User: A small helical protein has to hold onto a target face where greasy side chains sit right beside charged ones. Leucines, valines, a phenylalanine and a methionine want to be covered by apolar groups, while nearby aspartate, glutamate and arginines lose water when buried and need partners in return. Small serines and alanines lie alongside. How does a binder satisfy all of that?

Advisor: By matching each patch with the right side chain, which is best learned one change at a time. The target is an Hpt domain-containing protein from Georgenia; Hpt domains pass phosphoryl groups along bacterial signalling relays. Every structure and binding effect discussed here is a computed estimate, and only experiments could confirm it.

User: Here are the two chains to refer to.
Target sequence: MLSELLQERTTVARIVHEVETSAGRAQVSEVLLDPAPLRALVDDLGLEVAQVFVQRFVHQLPFRVDQLRLAVRAGDAEREYDAAHSLASASSMVGARALSWIALDWATAAVTGRRTPGLAGLVRLRRVASETLAILGGDPS
Starting binder, a 72-residue minibinder: MEKLRAFLRTMRRWPEAFIEEPRRRARENGLDIDFDDDDDDEFDIETAERMAEAARDFPFGDLLEALLEVLR

Here is the predicted structure of the unmutated complex.
């Protein structure tokens, strides 16, 4: 039964606590994870719902990035907007702030007819996504 | 039922830019959901399941499915 408590301490509640105690990293202009959205989800919907949602986010993130890559390669502005907006929205809901900002700026460029970052922009987006995954799902055993 | 009402309140807190498209998609699929009505008895589990399926491409659909998984 004690192992169950240790497992719970490596989930959403622990992630929020670790981000809040890492204020120096949290105050960098590119904050990777803002704990407030997850804390709000826990307060509103409970820890179990928040945990399942985070698991779904982590599982889906590589697919969402790949959908954006495919849209860029296809030159399909509508698909590019859809993929970037979906990524921005999902990232915002879990508090992945740096990733959300990159994706939202991308979606905004696509819908307003500005040049989007393109394949070169995917290098930075993938790096930030990888760093975000490490915080949310890469907990060492 | 309380968690379904909490979900509606959660959706109201998010930036309009992220909620507007899922709201439009639900309406296009015939789901008449009033996110501003805290006492919406019509938002039951059956309606929530229909909304989660209609919005499965949106992150709010993923959140709703996560809620439904816990309730089951």
């Amino acid at each position: 039964m004690l192992s169950e408590l240790l497992q719970e301490r490596t989930t959403v509640a622990r992630i929020v606590h670790e981000v809040e105690t890492s204020a120096g990293r949290a105050q960098v202009s590119e904050v990777l994870l803002d704990p407030a959205p997850l804390r709000a989800l826990v307060d509103d919907l409970g820890l179990e719902v928040a945990q399942v949602f985070v698991q779904r986010f982590v599982h889906q993130l590589p697919f969402r990035v790949d959908q954006l890559r495919l849209a860029v390669r296809a030159g399909d502005a509508e698909r590019e907007y859809d993929a970037a907006h979906s990524l921005a929205s999902a990232s915002s809901m879990v508090g992945a702030r740096a990733l959300s900002w990159i994706a939202l700026d991308w979606a905004t460029a696509a819908v307003t007819g500005r040049r989007t970052p393109g394949l070169a922009g995917l290098v930075r987006l993938r790096r930030v996504a990888s760093e975000t995954l490490a915080i949310l799902g890469g907990d060492p055993s | 039922m309380e968690k379904l009402r909490a979900f509606l309140r959660t959706m109201r807190r998010w930036p309009e830019a992220f909620i507007e498209e899922p709201r439009r998609r639900a309406r296009e699929n015939g789901l008449d959901i009033d996110f501003d009505d805290d006492d919406d008895d019509e938002f039951d589990i059956e309606t929530a399941e229909r909304m989660a399926e209609a919005a499965r491409d949106f992150p709010f659909g993923d959140l709703l499915e996560a809620l439904l998984e816990v309730l089951r």
The first candidate carries two substitutions, F7Y in the binder's helix 1 and D62E in its helix 4. What do they do?

Advisor: Together they are predicted to be strongly deleterious, so the working design stays as it is. Before the change, the binder's D62 packs on the target's F53 and forms salt bridges with the target's R56 and R64, while F7 only grazes the target's L45. Afterwards the model finds no reliable placement for the binder. E62 keeps the negative charge, but its extra length may not fit. The pair was changed together, so the blame can't be divided.

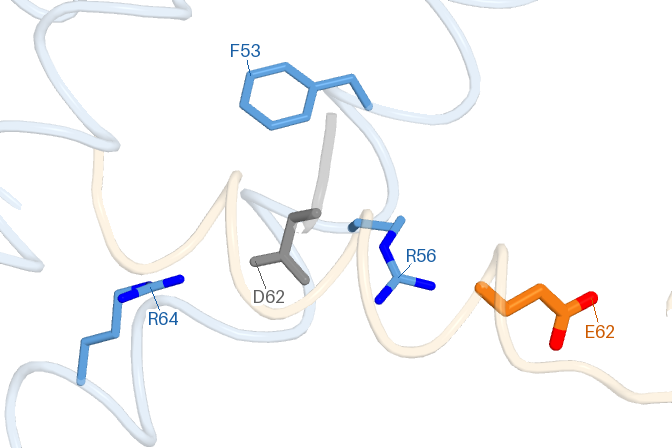
D62E in the binder, laid onto the earlier design's pose, with target residues F53, R56 and R64; the old side chain is gray, the new one orange and the target blue. Throughout, dashed lines are the polar contacts of just the one model drawn; the text goes by what most predictions agree on, which may be fewer bonds.

User: What if position 62 becomes greasy instead? Take D62I with A66L, one helical turn further along.

Advisor: That candidate is also expected to hurt badly, and neither substitution is kept. D62 has the arginine contacts just described, and A66 packs on the target's V52 and F53. With both changed, the predicted complex loses its dependable pose. A likely reason is that isoleucine can't offer the arginines any polar partner, though the bulkier L66 may contribute too.

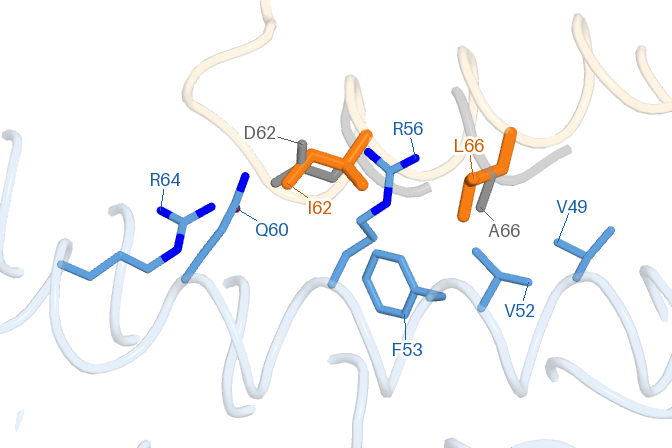
D62I and A66L in the binder, with target residues V49, V52, F53, R56, Q60 and R64.

User: Next, P59R and V70S, near the two ends of helix 4's contact surface.

Advisor: The prediction is strongly deleterious again, and the working design is unchanged. P59 packs on the target's R64, S89, A90 and M93; V70 packs on its E48 and V49. Neither set of contacts can be relied on afterwards, because the modelled binding pose is lost. R59 would bring a positive charge close to the target's R64, which probably counts against it, but V70S could share the cost.

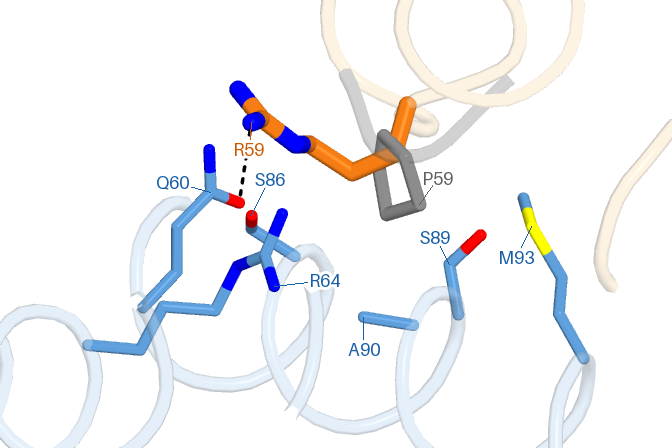
P59R in the binder, with target residues Q60, R64, S86, S89, A90 and M93.

User: Now helix 1: T10H, along with D40S in a loop.

Advisor: This candidate is predicted to be beneficial, and both substitutions enter the working design. T10 starts with a single hydrogen bond to the target's D44. H10 keeps a hydrogen bond there and also packs on the target's A40, L41 and D44. Nearby, the binder's M11 now packs on M93 and its R13 on A40. Residue 40 has no steady target contact in either form. Histidine's larger ring plausibly covers more surface without giving up polarity.

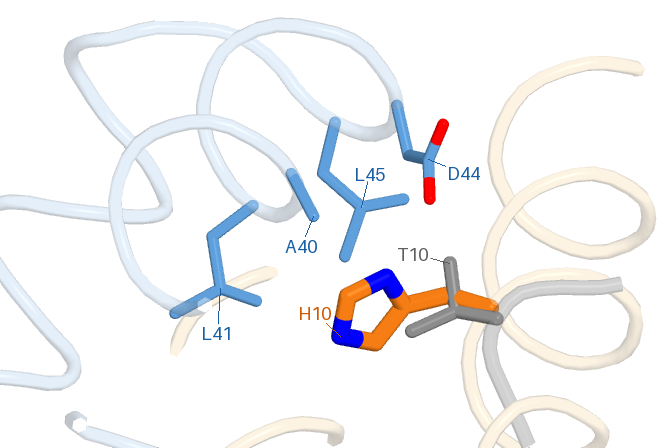
T10H in the binder, with target residues A40, L41, D44 and L45.

User: Then A6L in helix 1 and L63E in helix 4?

Advisor: They are expected to hurt severely, so neither is adopted. L63 sits among the target's L41, L45, F53 and M93, whereas A6 makes only slight contact with D44 and L45. After the change there is no trustworthy pose left to read. Putting a charged glutamate in that apolar pocket is the likelier problem, although the larger L6 hasn't been tested alone.

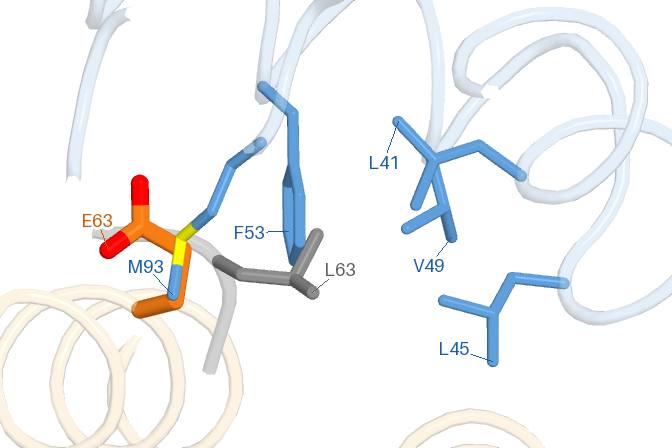
L63E in the binder, with target residues L41, L45, V49, F53 and M93.

User: Suppose H10 becomes methionine, H10M, and the loop residue beside helix 1 changes as well, W14H.

Advisor: The pair is predicted to be deleterious, though not catastrophic, and the working design keeps H10 and W14. M10 packs only on the target's D44, losing A40, L41 and the hydrogen bond. W14 had packed on the target's P37, S92 and M93; H14 has no steady contact. The new M11 and R13 packing disappears too, as does F18's contact with S92. Methionine can't replace histidine's polar interaction with D44, which may be part of the loss.

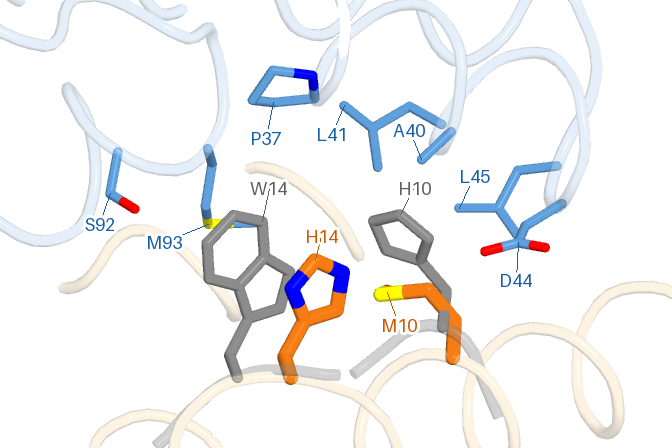
H10M and W14H in the binder, with target residues P37, A40, L41, D44, L45, S92 and M93.

User: Back to position 62, this time with a side chain of similar size but no charge: D62N, together with D57Y in the loop before helix 4.

Advisor: Here the prediction is neutral: about as good as the working design, which therefore isn't replaced. N62 still packs on the target's F53 and hydrogen-bonds to R64, but it gives up the salt bridges to R56 and R64 and a hydrogen bond to Q60. Meanwhile Y57 packs on the target's F63, and its backbone hydrogen-bonds to R64 and S86, where D57 had only brushed past. The gains at 57 may offset the losses at 62, so this doesn't show that asparagine alone is harmless.

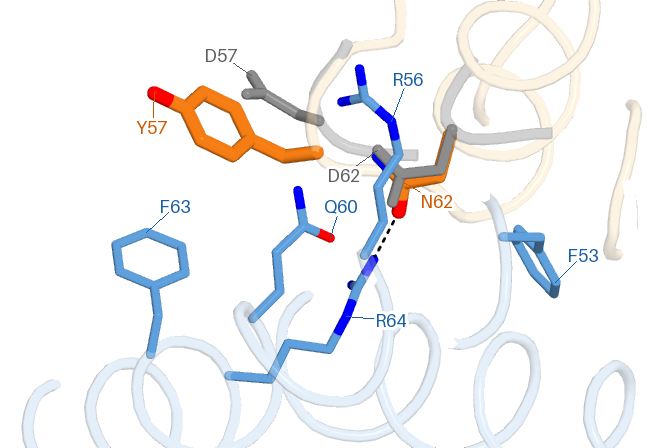
D62N and D57Y in the binder, with target residues F53, R56, Q60, F63 and R64.

User: The next candidate changes four places: F18W in helix 2, I33V and D41E in loops, and L67V in helix 4.

Advisor: As a set, they are predicted to be beneficial, and all four are carried forward. F18 had packed on the target's H85, S89 and S92. W18 still packs on the two serines and now hydrogen-bonds to H85. V67 packs on L45 as well as V49, and H10 also gains L45. Positions 33 and 41 touch nothing steadily. Tryptophan combines a broad aromatic surface with hydrogen-bonding ability, which may suit this mixed patch, but no single substitution can claim the improvement.

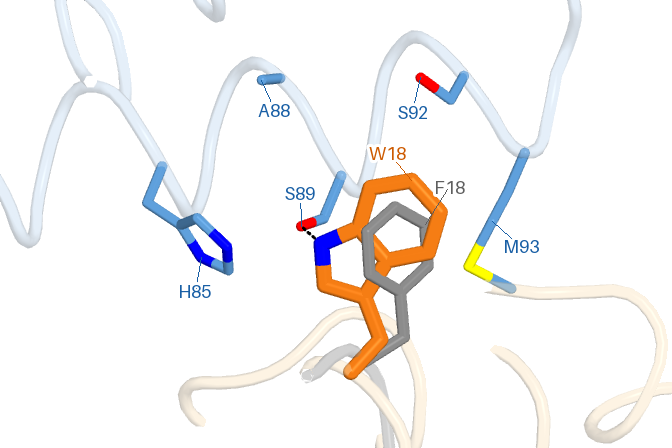
F18W in the binder, with target residues H85, A88, S89, S92 and M93.

User: What about swapping both tryptophans for polar residues, W14Q and W18D?

Advisor: That is expected to hurt, and both tryptophans stay. Q14 loses the packing on the target's P37, S92 and M93, and D18 loses H85, S89 and S92. Contacts made by M11 with M93, R13 with A40 and V67 with L45 drop out as well. The smaller, polar side chains probably can't replace the aromatic surface, but the test doesn't say which position matters more.

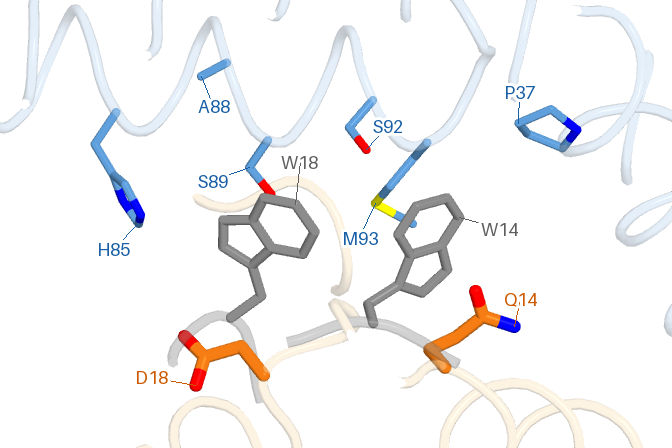
W18D and W14Q in the binder, with target residues P37, H85, A88, S89, S92 and M93.

User: Could phenylalanine do histidine's job? Consider H10F with W14N.

Advisor: The combination is predicted to be deleterious, so H10 and W14 remain. F10 keeps the packing on the target's A40, L41, D44 and L45 but loses the hydrogen bond to D44. N14 makes no steady contact, and M11, R13 and W18 each lose some packing. Phenylalanine has the ring without the polar group, a plausible weakness beside an aspartate, yet losing W14 could matter just as much.

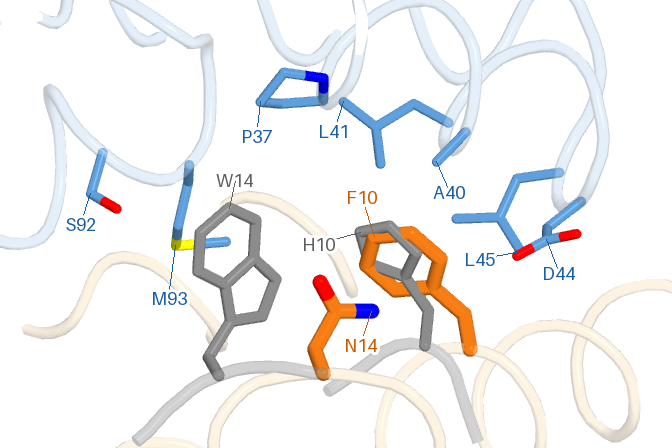
H10F and W14N in the binder, with target residues P37, A40, L41, D44, L45, S92 and M93.

User: Now R13I, at the end of helix 1, and V67M in helix 4.

Advisor: Another deleterious prediction; the working design keeps R13 and V67. R13 packs on the target's A40 and forms a salt bridge with D44, whereas I13 merely skims A40. M67 retains V49 but loses L45. F7 picks up packing on L45 while H10 loses it. Uncharged isoleucine can't pair with D44, which probably accounts for some of the damage.

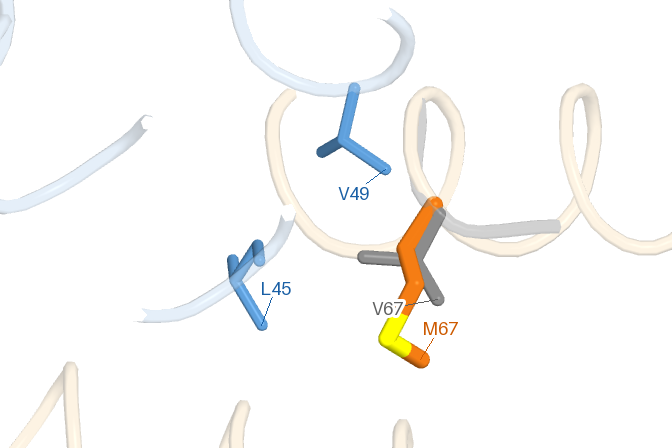
V67M in the binder, with target residues L45 and V49.

User: A candidate with four substitutions follows: A6G, L63F, E65D and E69R. How does it fare?

Advisor: It is predicted to be far worse, and none of the four is kept. F63 still packs on the target's F53 and M93 but loses L41 and L45. D65 actually adds a salt bridge with R56 to the packing E65 already had. At 69, however, a glutamate that paired with R56 becomes an arginine close to that same positive charge. G6 keeps A6's slight contacts, P59 gains R64, and M11 and W14 lose packing. Repulsion at R56 is a reasonable suspect, not an isolated cause.

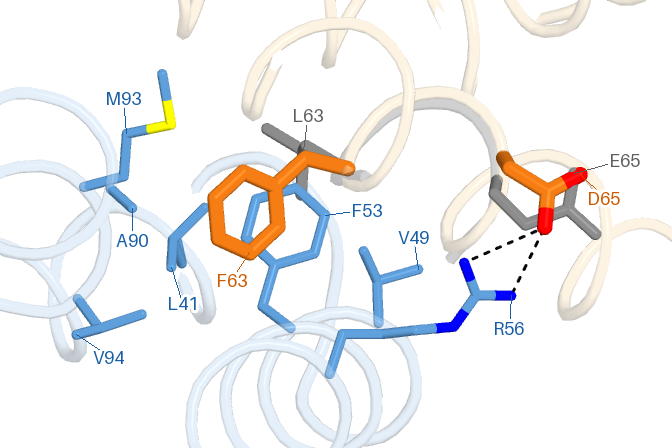
L63F and E65D in the binder, with target residues L41, V49, F53, R56, A90, M93 and V94.

User: Then W14Y, with A55L in helix 3?

Advisor: These are predicted to be beneficial, and both join the working design. The contacts don't readily explain it. W14 packs on the target's P37, S92 and M93, while Y14 packs only on M93. F60 gains packing on M93, but M11 loses its contact there and V67 loses L45. Residue 55 doesn't steadily touch the target before or after, so any benefit from L55 would have to be indirect.

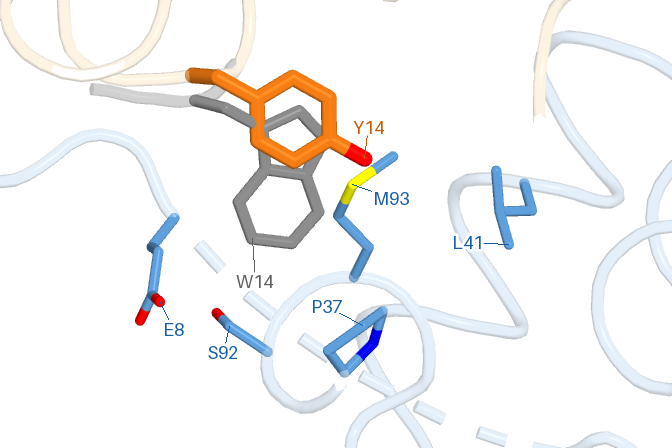
W14Y in the binder, with target residues E8, P37, L41, S92 and M93.

User: How about F7P in helix 1 with W18R in helix 2?

Advisor: Together they are expected to be severely harmful, and neither is adopted. P7 gains packing on the target's L45, but R18 loses W18's packing on H85, S89 and S92. The whole modelled pose shifts: K3's side chain loses its hydrogen bond to the backbone of L45, F60 loses M93, and L63 loses L41. Proline tends to disrupt a helix, which may explain part of this, though W18R is confounded with it.

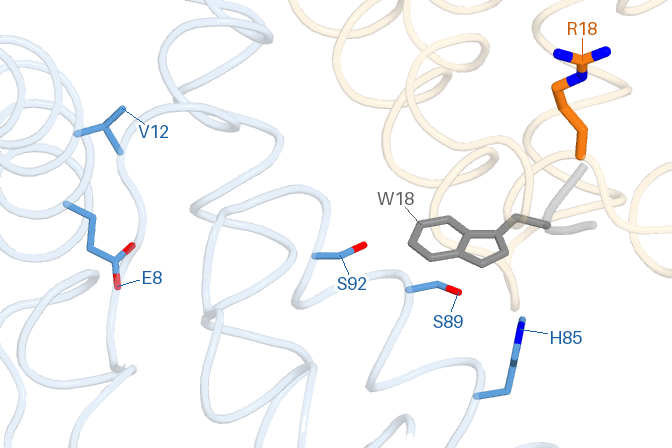
W18R in the binder, with target residues E8, V12, H85, S89 and S92.

User: And A17D in helix 2 with E42A in a loop?

Advisor: The prediction is neutral, so the working design simply stays in place. Neither position has a steady target contact before or after. One substitution adds a negative charge and the other removes one, and with no partner on the target nearby, little change is unsurprising.

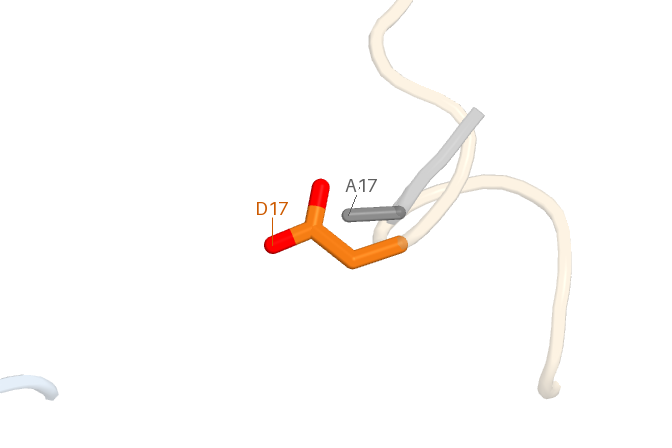
A17D in the binder, where no target residue is close enough to be drawn.

User: Next, R13Q and W18H, which keep some polarity at both places.

Advisor: They are predicted to be deleterious, and R13 and W18 are retained. Q13 only lightly touches the target's A40 and D44, without the salt bridge. H18 has just slight contact with H85 and S92, where W18 had packed on both and on S89. E69 also loses packing on V52. Glutamine is polar but uncharged, so it can't match arginine's pairing with D44; the smaller ring at 18 may add to the loss.

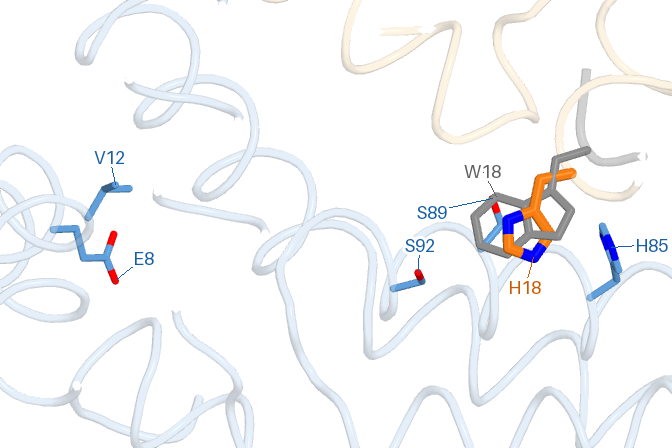
W18H in the binder, with target residues E8, V12, H85, S89 and S92.

User: And replacing two prolines with leucine, P15L in the loop and P59L in helix 4?

Advisor: This candidate is expected to hurt severely, so both prolines stay. P15 has no steady target contact, while P59 packs on the target's S89, A90 and M93. With both replaced, the model can't place the binder reliably. Leucine is apolar too, so the earlier contacts alone don't explain such a large loss, nor do they show which proline matters.

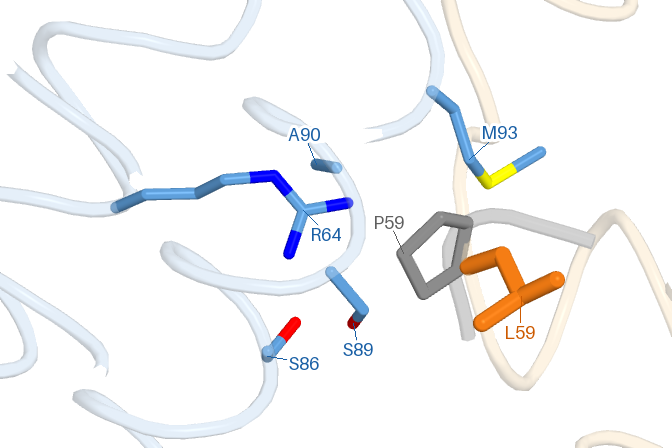
P59L in the binder, laid onto the earlier design's pose, with target residues R64, S86, S89, A90 and M93.

User: Where does that leave the working design?

Advisor: The best design is the one that took on W14Y and A55L, on top of T10H, D40S, F18W, I33V, D41E and L67V. It is predicted to be far better than the start, with a confidently modelled interface.
Final binder: MEKLRAFLRHMRRYPEAWIEEPRRRARENGLDVDFDDDDSEEFDIETAERMAEALRDFPFGDLLEAVLEVLR

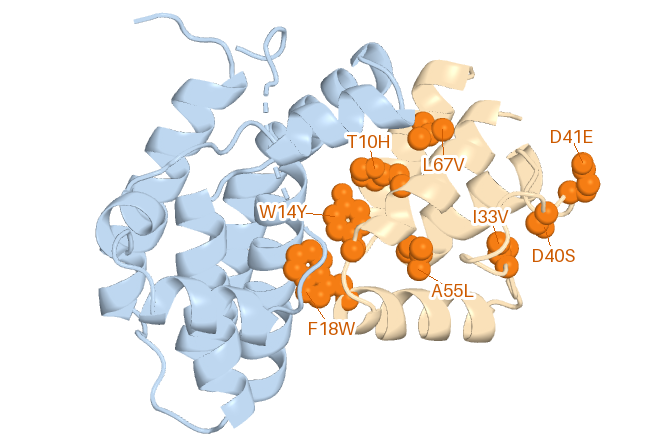
The whole final complex, with the target pale blue, the binder pale orange and the side chains that differ from the start shown as orange spheres.

User: So what does this target want from a binder?

Advisor: The predictions favor a greasy core ringed by well-placed charges. In helix 4, L63 fills the pocket of L41, L45, F53 and M93; glutamate and phenylalanine there both appear in failing combinations. Small A66 and V67, with V70, cover the neighboring apolar surface. P59 is best left alone, since arginine and leucine each accompany a collapse.

Charge needs equal care. D62 and E69 face target arginines, so avoid a greasy residue at 62 or a positive one at 69. Even glutamate at 62 looks risky, while asparagine is tolerated only alongside D57Y. On helix 1, R13 answers the target's D44, and H10 adds both packing and a hydrogen bond to it.

At 14, a large aromatic is favored, tyrosine or tryptophan, over histidine, glutamine or asparagine. At 18, tryptophan is the best supported choice, while aspartate, arginine and histidine lose its packing. Most of these substitutions were tested in company, so each lesson is a strong hint, not a proven rule.